Side-chain substitutions at a nanobody interface

The target is immunity protein 50 of a polymorphic toxin system from Flavobacteriaceae.

Target sequence: MNEPIIIEELGLIYGRDAIFLDKIEFDETHSVKLIGEFNGSLCENVNNEKDKYIPYEISFKGILEFKMTEVDFYNDKNYISSFEKVIDSERISEFKNLYDGDIKVKDSHEHFIFHTYDDVIEIIACEFKLTLKTLHNNI

Starting nanobody, numbered sequentially rather than by an antibody scheme: QVQLVESGGGLVQAEGSLRLSCLVSGDLFSDAALGWYRQAPGKQREFVARINYYGRLSYADSVRGRFTISKDNSKKTLYLQMGSLQPEDTAVYYCRLTYEEGYWGQGTQVTVSS

This is the structural model for those sequences.
Amino acid sequence: MNEPIIIEELGLIYGRDAIFLDKIEFDETHSVKLIGEFNGSLCENVNNEKDKYIPYEISFKGILEFKMTEVDFYNDKNYISSFEKVIDSERISEFKNLYDGDIKVKDSHEHFIFHTYDDVIEIIACEFKLTLKTLHNNI
Amino acid sequence: QVQLVESGGGLVQAEGSLRLSCLVSGDLFSDAALGWYRQAPGKQREFVARINYYGRLSYADSVRGRFTISKDNSKKTLYLQMGSLQPEDTAVYYCRLTYEEGYWGQGTQVTVSS
């Protein structure tokens, strides 16, 4: 069972072309940055005459797993949010049963799903930080 | 400062072809995501085609198989080759560059007569 992640400025994000993914940047600290655009016309709280395409950066830290599945090969077609978390993640439970040196599964680890136009991104990580470029660029 | 200049629009008969060009000034072309969008009268601007940072191509379902997006880094020019044009393709076509922020061109009119 998955739960939508609601970003205050955007509201519910849903639709095939709601999220475009343009770049993925990994670093050596077990973090990743995803770069692309939201289609604001498919975001509940984006409601004005302004440009509806919103550049974003979203970073995830404390990553235990990153998985990218091409959208046509992703088996769950019945989602209600383009950005969601998995409640009672089976994958997190599997990780809790493993012993792994210096890195532990923390209570803060979440199983995130980020549905983009071409790819579904799944990340098990401690936190995310989203930065919107266009919504904060007032004239 | 980034500027985007579209060209190549015009009037064409159904089943015809057009090639749109978007010349990008400044240094961001090679590092950016690039795309074409269109807006018909009374409708919202909609996605047509996009090249991501890695060169992966994406197309709206309504144009897949008929339109081809491409770019030439040496000329800093984005292209949209449009084939098998139908009256429903009539719109203003906009070039977009995204690098931290998004930039639009002024648009070029494409009109497809029946």

All structures and effects on binding are computed predictions, presumably reasonable estimates but not measurements.

1. The first variant puts lysine in place of the binder's Tyr59, whose backbone hydrogen-bonds to target Tyr117, and glutamine in place of Thr98, which hydrogen-bonds to target Glu37 and touches Pro55. Relative to the starting design, the initial reference, the predicted effect is negative. Lys59 keeps the backbone bond, but Gln98 meets Glu37 and Pro55 without a hydrogen bond, and binder Trp104 loses hold of target Asp51. These losses may explain the result, though neither substitution is isolated.

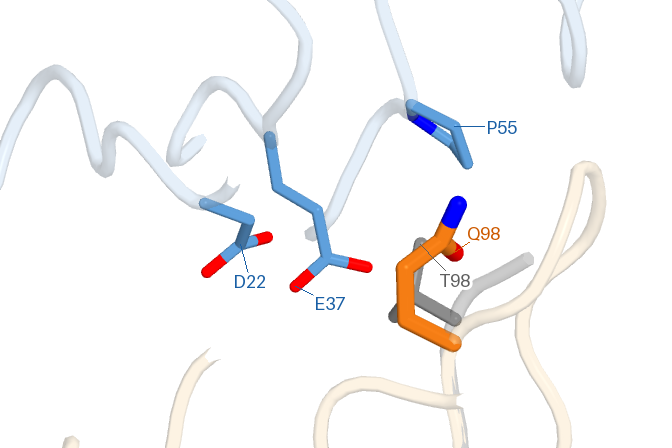
Glutamine in place of Thr98 near target Asp22, Glu37 and Pro55, with the old side chain gray, the new one orange and target residues blue. In every panel, a dashed line is a polar contact in that particular model; only those that persist from model to model count as bonds in the text.

2. Valine stands in place of Tyr54, which lies against target Lys23 and hydrogen-bonds to the Ile24 backbone, and glutamine in place of Glu100, near the like-charged target Glu57. The modelled interface deteriorates. Val54 has no stable contact, Gln100 only grazes the target, and binder Tyr53 loses its backbone bond to target Asp22. Any relief of repulsion seems outweighed by a loosened CDR2 loop.

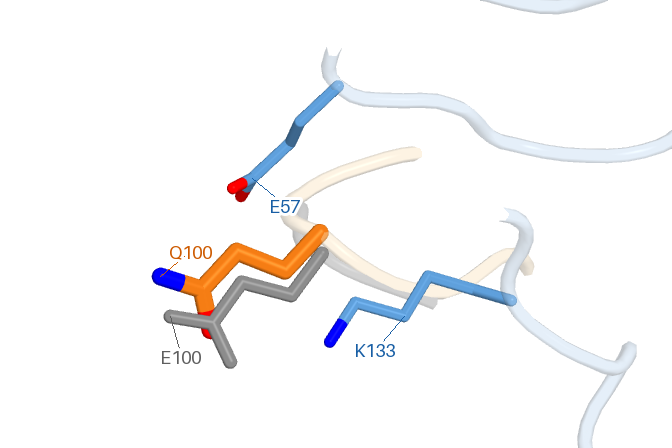
Glutamine in place of Glu100, with target Glu57 and Lys133.

3. Isoleucine in place of Tyr54, the contact for target Lys23 and Ile24, accompanies aspartate in place of Ser58, which touches target Tyr117 and hydrogen-bonds to Asp118. The pair is predicted to be severely damaging. The binder cannot be placed reliably, perhaps because isoleucine lacks a hydrogen-bonding side chain and aspartate faces another acid.

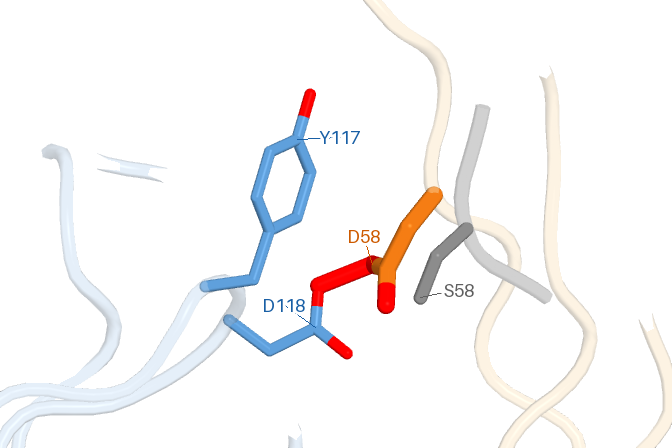
Aspartate in place of Ser58, with target Tyr117 and Asp118.

4. In CDR3, asparagine appears in place of Arg96, which forms salt bridges with target Glu37 and Asp51 and hydrogen-bonds to the backbone of target Tyr53. The predicted effect is strongly negative, and the binding mode becomes uncertain. A short, neutral amide presumably cannot span and compensate two acids.

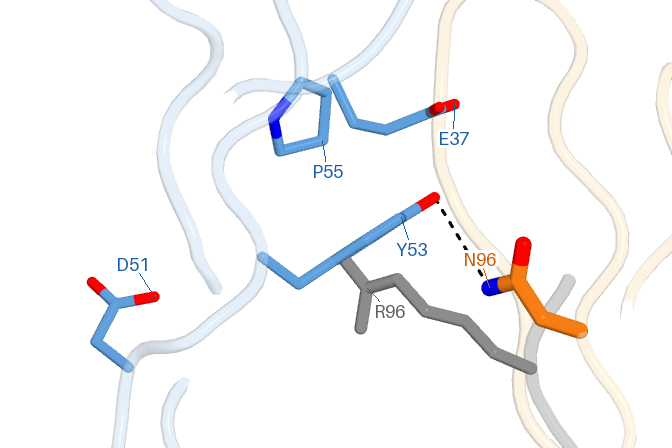
Asparagine in place of Arg96, with target Glu37, Asp51, Tyr53 and Pro55.

5. This variant has phenylalanine in place of Arg50, a CDR2 residue that rests on target Phe20 and forms salt bridges with Asp22 and Glu37. The modelled interface deteriorates sharply, leaving no dependable arrangement. A ring might suit Phe20, but it offers the two carboxylates no countercharge.

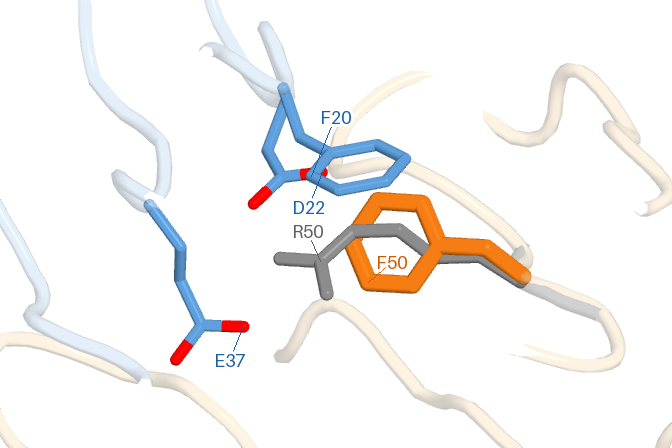
Phenylalanine in place of Arg50, overlaid on the reference pose with target Phe20, Asp22 and Glu37.

6. Glycine in place of Ser58, which contacts target Tyr117 and Asp118, is combined with tyrosine in place of Glu100, near target Glu57. Together they are predicted to be highly damaging. With the complex poorly defined, contacts cannot show whether glycine's flexibility or tyrosine's bulk is responsible.

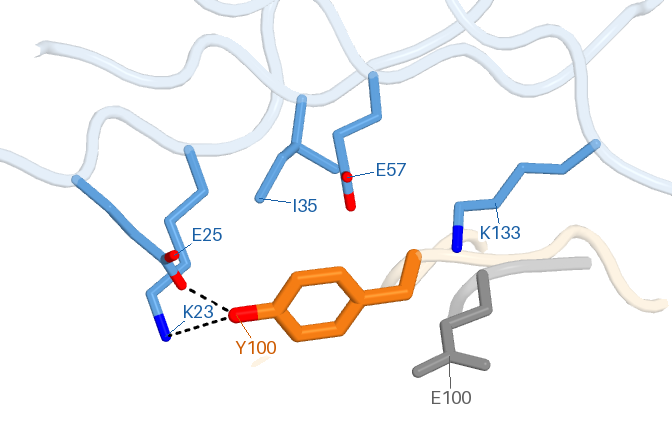
Tyrosine in place of Glu100, with target Lys23, Glu25, Ile35, Glu57 and Lys133.

7. Leucine is introduced in place of Asn52, which sits against target Asp22 from within CDR2. A large negative effect is predicted, and the binder's position is unresolved. A hydrophobic side chain probably shields this carboxylate from water without offering a polar partner.

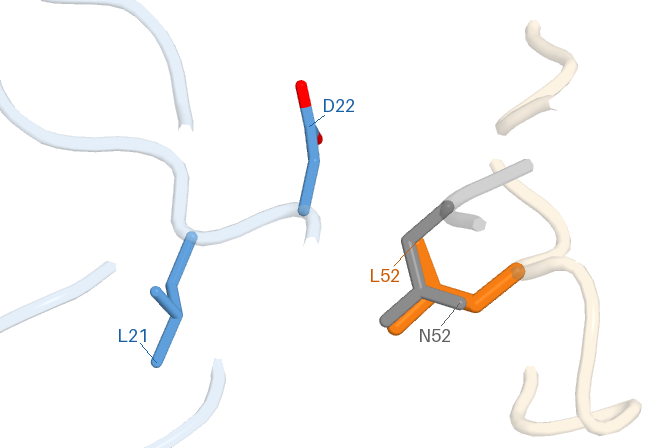
Leucine in place of Asn52, with target Leu21 and Asp22.

8. Methionine stands in place of binder Tyr53, which touches target Lys23 and shares a backbone hydrogen bond with Asp22, and arginine in place of Glu101, which hydrogen-bonds to target Asn137. The modelled interface improves, and both substitutions enter the reference. Met53 keeps the earlier contacts and also fits against Asp22, while Arg101 merely brushes target Pro55 and Thr134. Flexible methionine may fit better, or the charge reversal may suit this acidic target; their contributions cannot be separated.

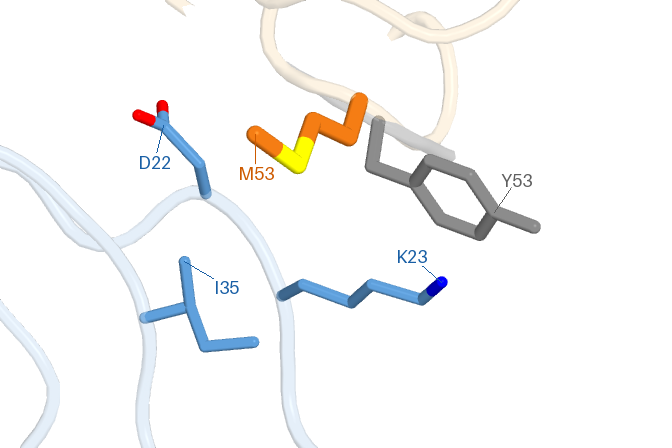
Methionine in place of binder Tyr53, with target Asp22, Lys23 and Ile35.

9. Glutamate is tried in place of Arg50, the partner of target Phe20, Asp22 and Glu37. Against the new reference, the predicted effect is strongly negative. No trustworthy complex emerges, consistent with two attractive charge pairs turning repulsive.

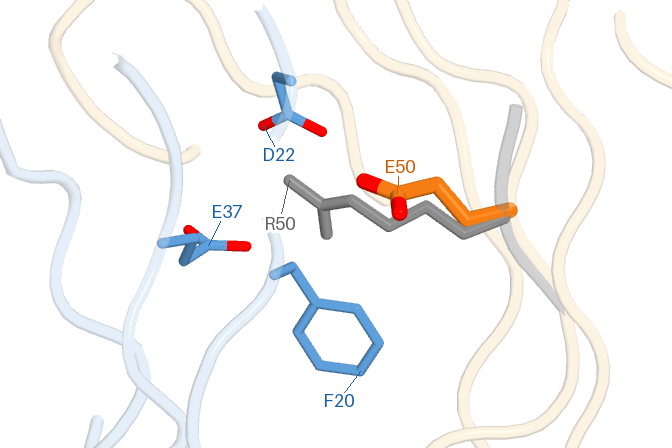
Glutamate in place of Arg50, overlaid on the reference pose with target Phe20, Asp22 and Glu37.

10. Glutamate is tried in place of Tyr54, which contacts target Lys23 and the Ile24 backbone. The substitution is predicted to be advantageous and joins the reference. Glu54 preserves both the packing and the hydrogen bond, and binder Asn52 gains a hydrogen bond to the backbone of target Leu21. Glutamate apparently has the reach and polarity that valine and isoleucine lack. Its charge may also suit Lys23, although no salt bridge is modelled.

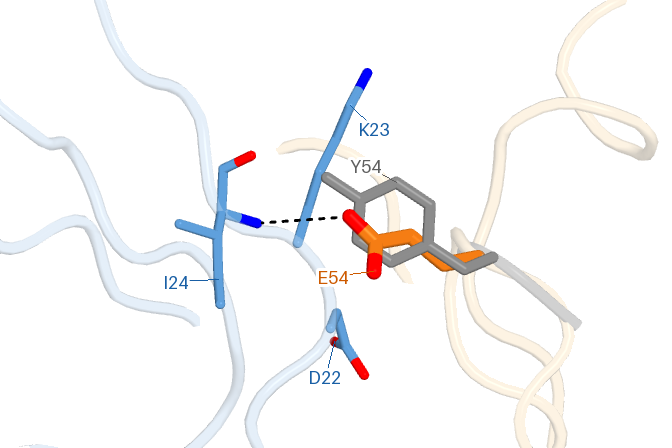
Glutamate in place of Tyr54, with target Asp22, Lys23 and Ile24.

11. Aspartate in place of Arg50, which bridges target Asp22 and Glu37, comes with glutamine in place of Glu54, which contacts target Lys23 and Ile24. The modelled interface deteriorates greatly, and its geometry becomes doubtful. Given variant 9, an acid at position 50 could suffice, so glutamine's effect remains unknown.

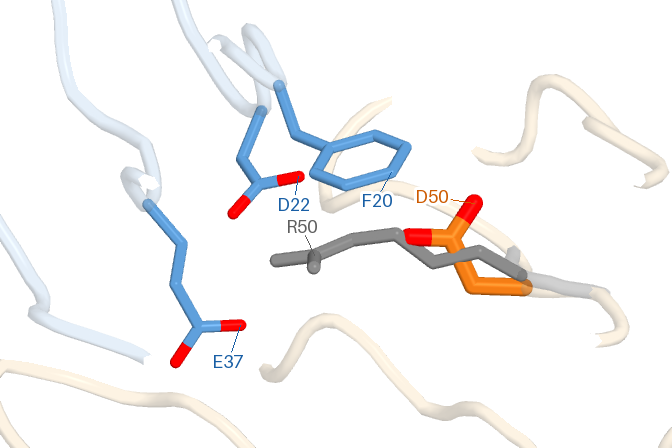
Aspartate in place of Arg50, overlaid on the reference pose with target Phe20, Asp22 and Glu37.

12. In CDR1, histidine appears in place of Ala33, whose methyl group meets target Asp22. This is predicted to be very damaging, with no reliable placement of the binder. The space that accommodates alanine is probably too tight for a ring.

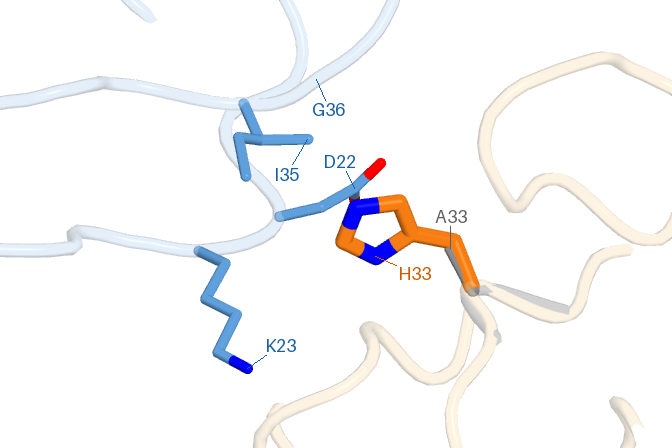
Histidine in place of Ala33, overlaid on the reference pose with target Asp22, Lys23, Ile35 and Gly36.

13. This variant carries serine in place of Arg50, the partner of target Asp22 and Glu37, and tyrosine in place of Arg56, which touches target Asp118 and forms a salt bridge with Asp119. The predicted effect is heavily negative, and the orientation is uncertain. Two acidic patches presumably lose their countercharges, but since Arg50 is sensitive by itself, the importance of Arg56 is unproven.

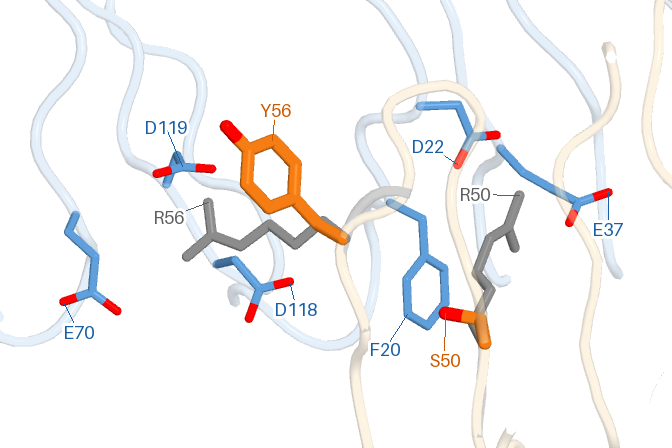
Serine in place of Arg50 and tyrosine in place of Arg56, overlaid on the reference pose with target Asp22, Glu37, Asp118 and Asp119.

14. Methionine is introduced in place of Ser58, which touches target Tyr117 and hydrogen-bonds to Asp118. It is predicted to be tolerated, with essentially no change, and the reference keeps serine. Met58 lies against target Phe20 instead, while binder Glu100 gains a salt bridge to target Lys133. The new contacts plausibly offset those lost.

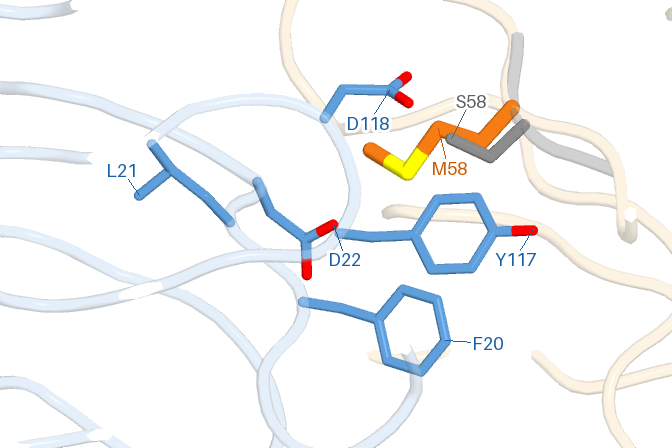
Methionine in place of Ser58, with target Phe20, Tyr117 and Asp118.

15. Tyrosine stands in place of both Arg50, which engages target Phe20, Asp22 and Glu37, and Ser58, beside target Tyr117 and Asp118. The modelled interface deteriorates severely, and no convincing binding mode remains. Losing the arginine's salt bridges is a likely cause, though two added rings might also crowd the site.

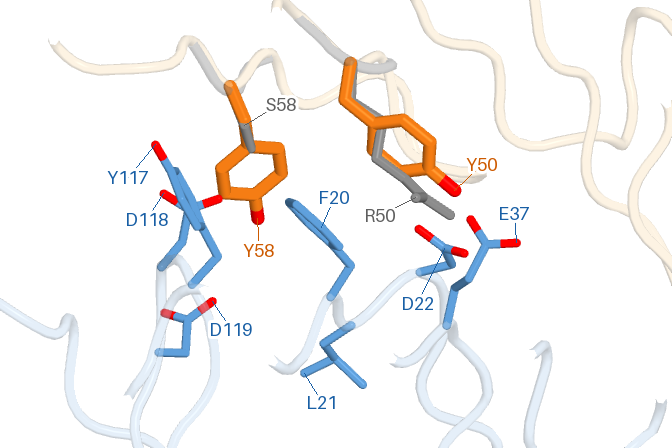
Tyrosines in place of Arg50 and Ser58, overlaid on the reference pose with target Phe20, Asp22, Glu37, Tyr117 and Asp118.

16. Proline is tried in place of Arg96, which links target Glu37, Asp51 and Tyr53. It is predicted to be highly damaging, leaving the complex ill defined. Proline cannot supply the salt bridges and may also distort the base of CDR3.

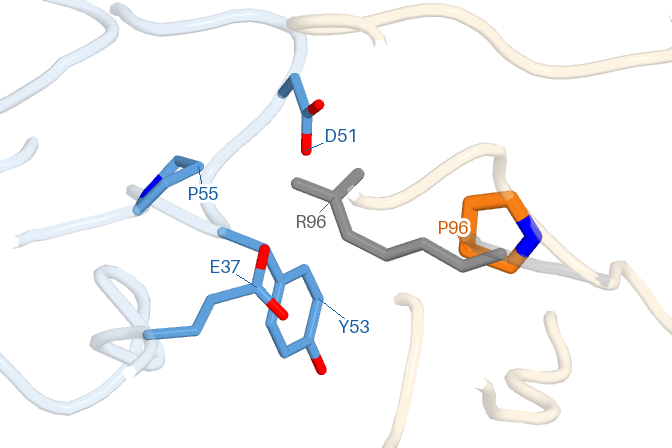
Proline in place of Arg96, overlaid on the reference pose with target Glu37, Asp51, Tyr53 and Pro55.

17. Aspartate in place of Glu54, which contacts target Lys23 and Ile24, accompanies lysine in place of Arg96, which holds target Glu37, Asp51 and Tyr53. The predicted effect is strongly negative, although both charges are conserved. Asp54 touches Lys23 and makes a backbone bond with target Asp22, but misses Ile24. Lys96 retains only the Glu37 salt bridge, and binder Arg45 loses its backbone bond to target Tyr53. Reach and hydrogen-bond geometry thus seem to matter beyond charge, at one position or both.

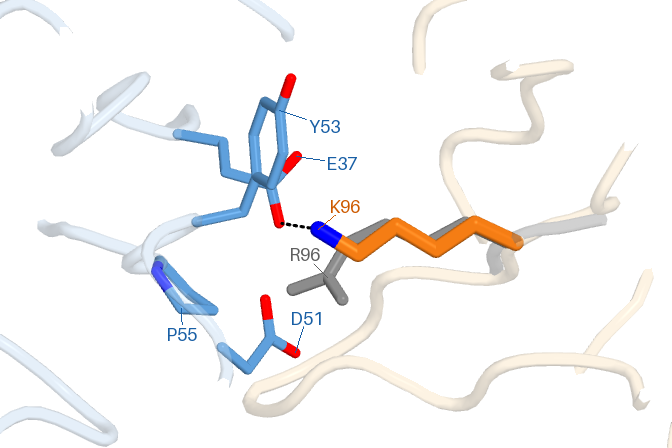
Lysine in place of Arg96, with target Glu37, Asp51, Tyr53 and Pro55.

The best design overall is variant 10, with methionine in place of Tyr53, glutamate in place of Tyr54 and arginine in place of Glu101. Its interface is modelled with confidence and improves greatly on that of the starting design.

Final sequence: QVQLVESGGGLVQAEGSLRLSCLVSGDLFSDAALGWYRQAPGKQREFVARINMEGRLSYADSVRGRFTISKDNSKKTLYLQMGSLQPEDTAVYYCRLTYERGYWGQGTQVTVSS

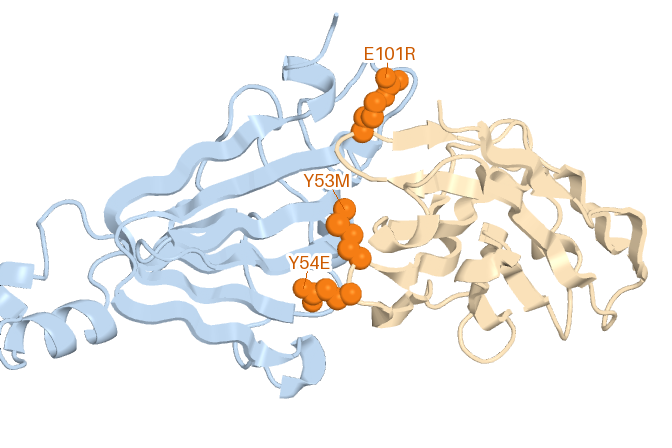
The final complex, with the target pale blue, the binder pale orange and side chains that differ from the start as orange spheres.

The predictions favor a binder that meets this target's acidic surface with two arginines: Arg50 between target Asp22 and Glu37, and Arg96 between target Glu37 and Asp51. Every variant replacing either is predicted to be severely damaging. Beside target Asp22, they favor a small residue at binder position 33 and a compact polar one at 52. Along target residues 22 to 24, the preferred design has flexible methionine at 53, keeping the backbone pairing, and glutamate at 54, long and polar enough to bond to the target backbone.

Binder Tyr37, Phe47 and Trp104 provide aromatic packing and Arg56 another salt bridge, although none is tested alone. Thr98 adds a hydrogen bond to target Glu37, and position 58 accepts either serine or methionine. The predictions argue against neutral or acidic residues at 50, bulk at 33 and a hydrophobic residue at 52. Less certainly, because the evidence comes from paired substitutions, they also disfavor branched hydrophobic residues at 54, an acid at 58 and lysine as a stand-in for Arg96.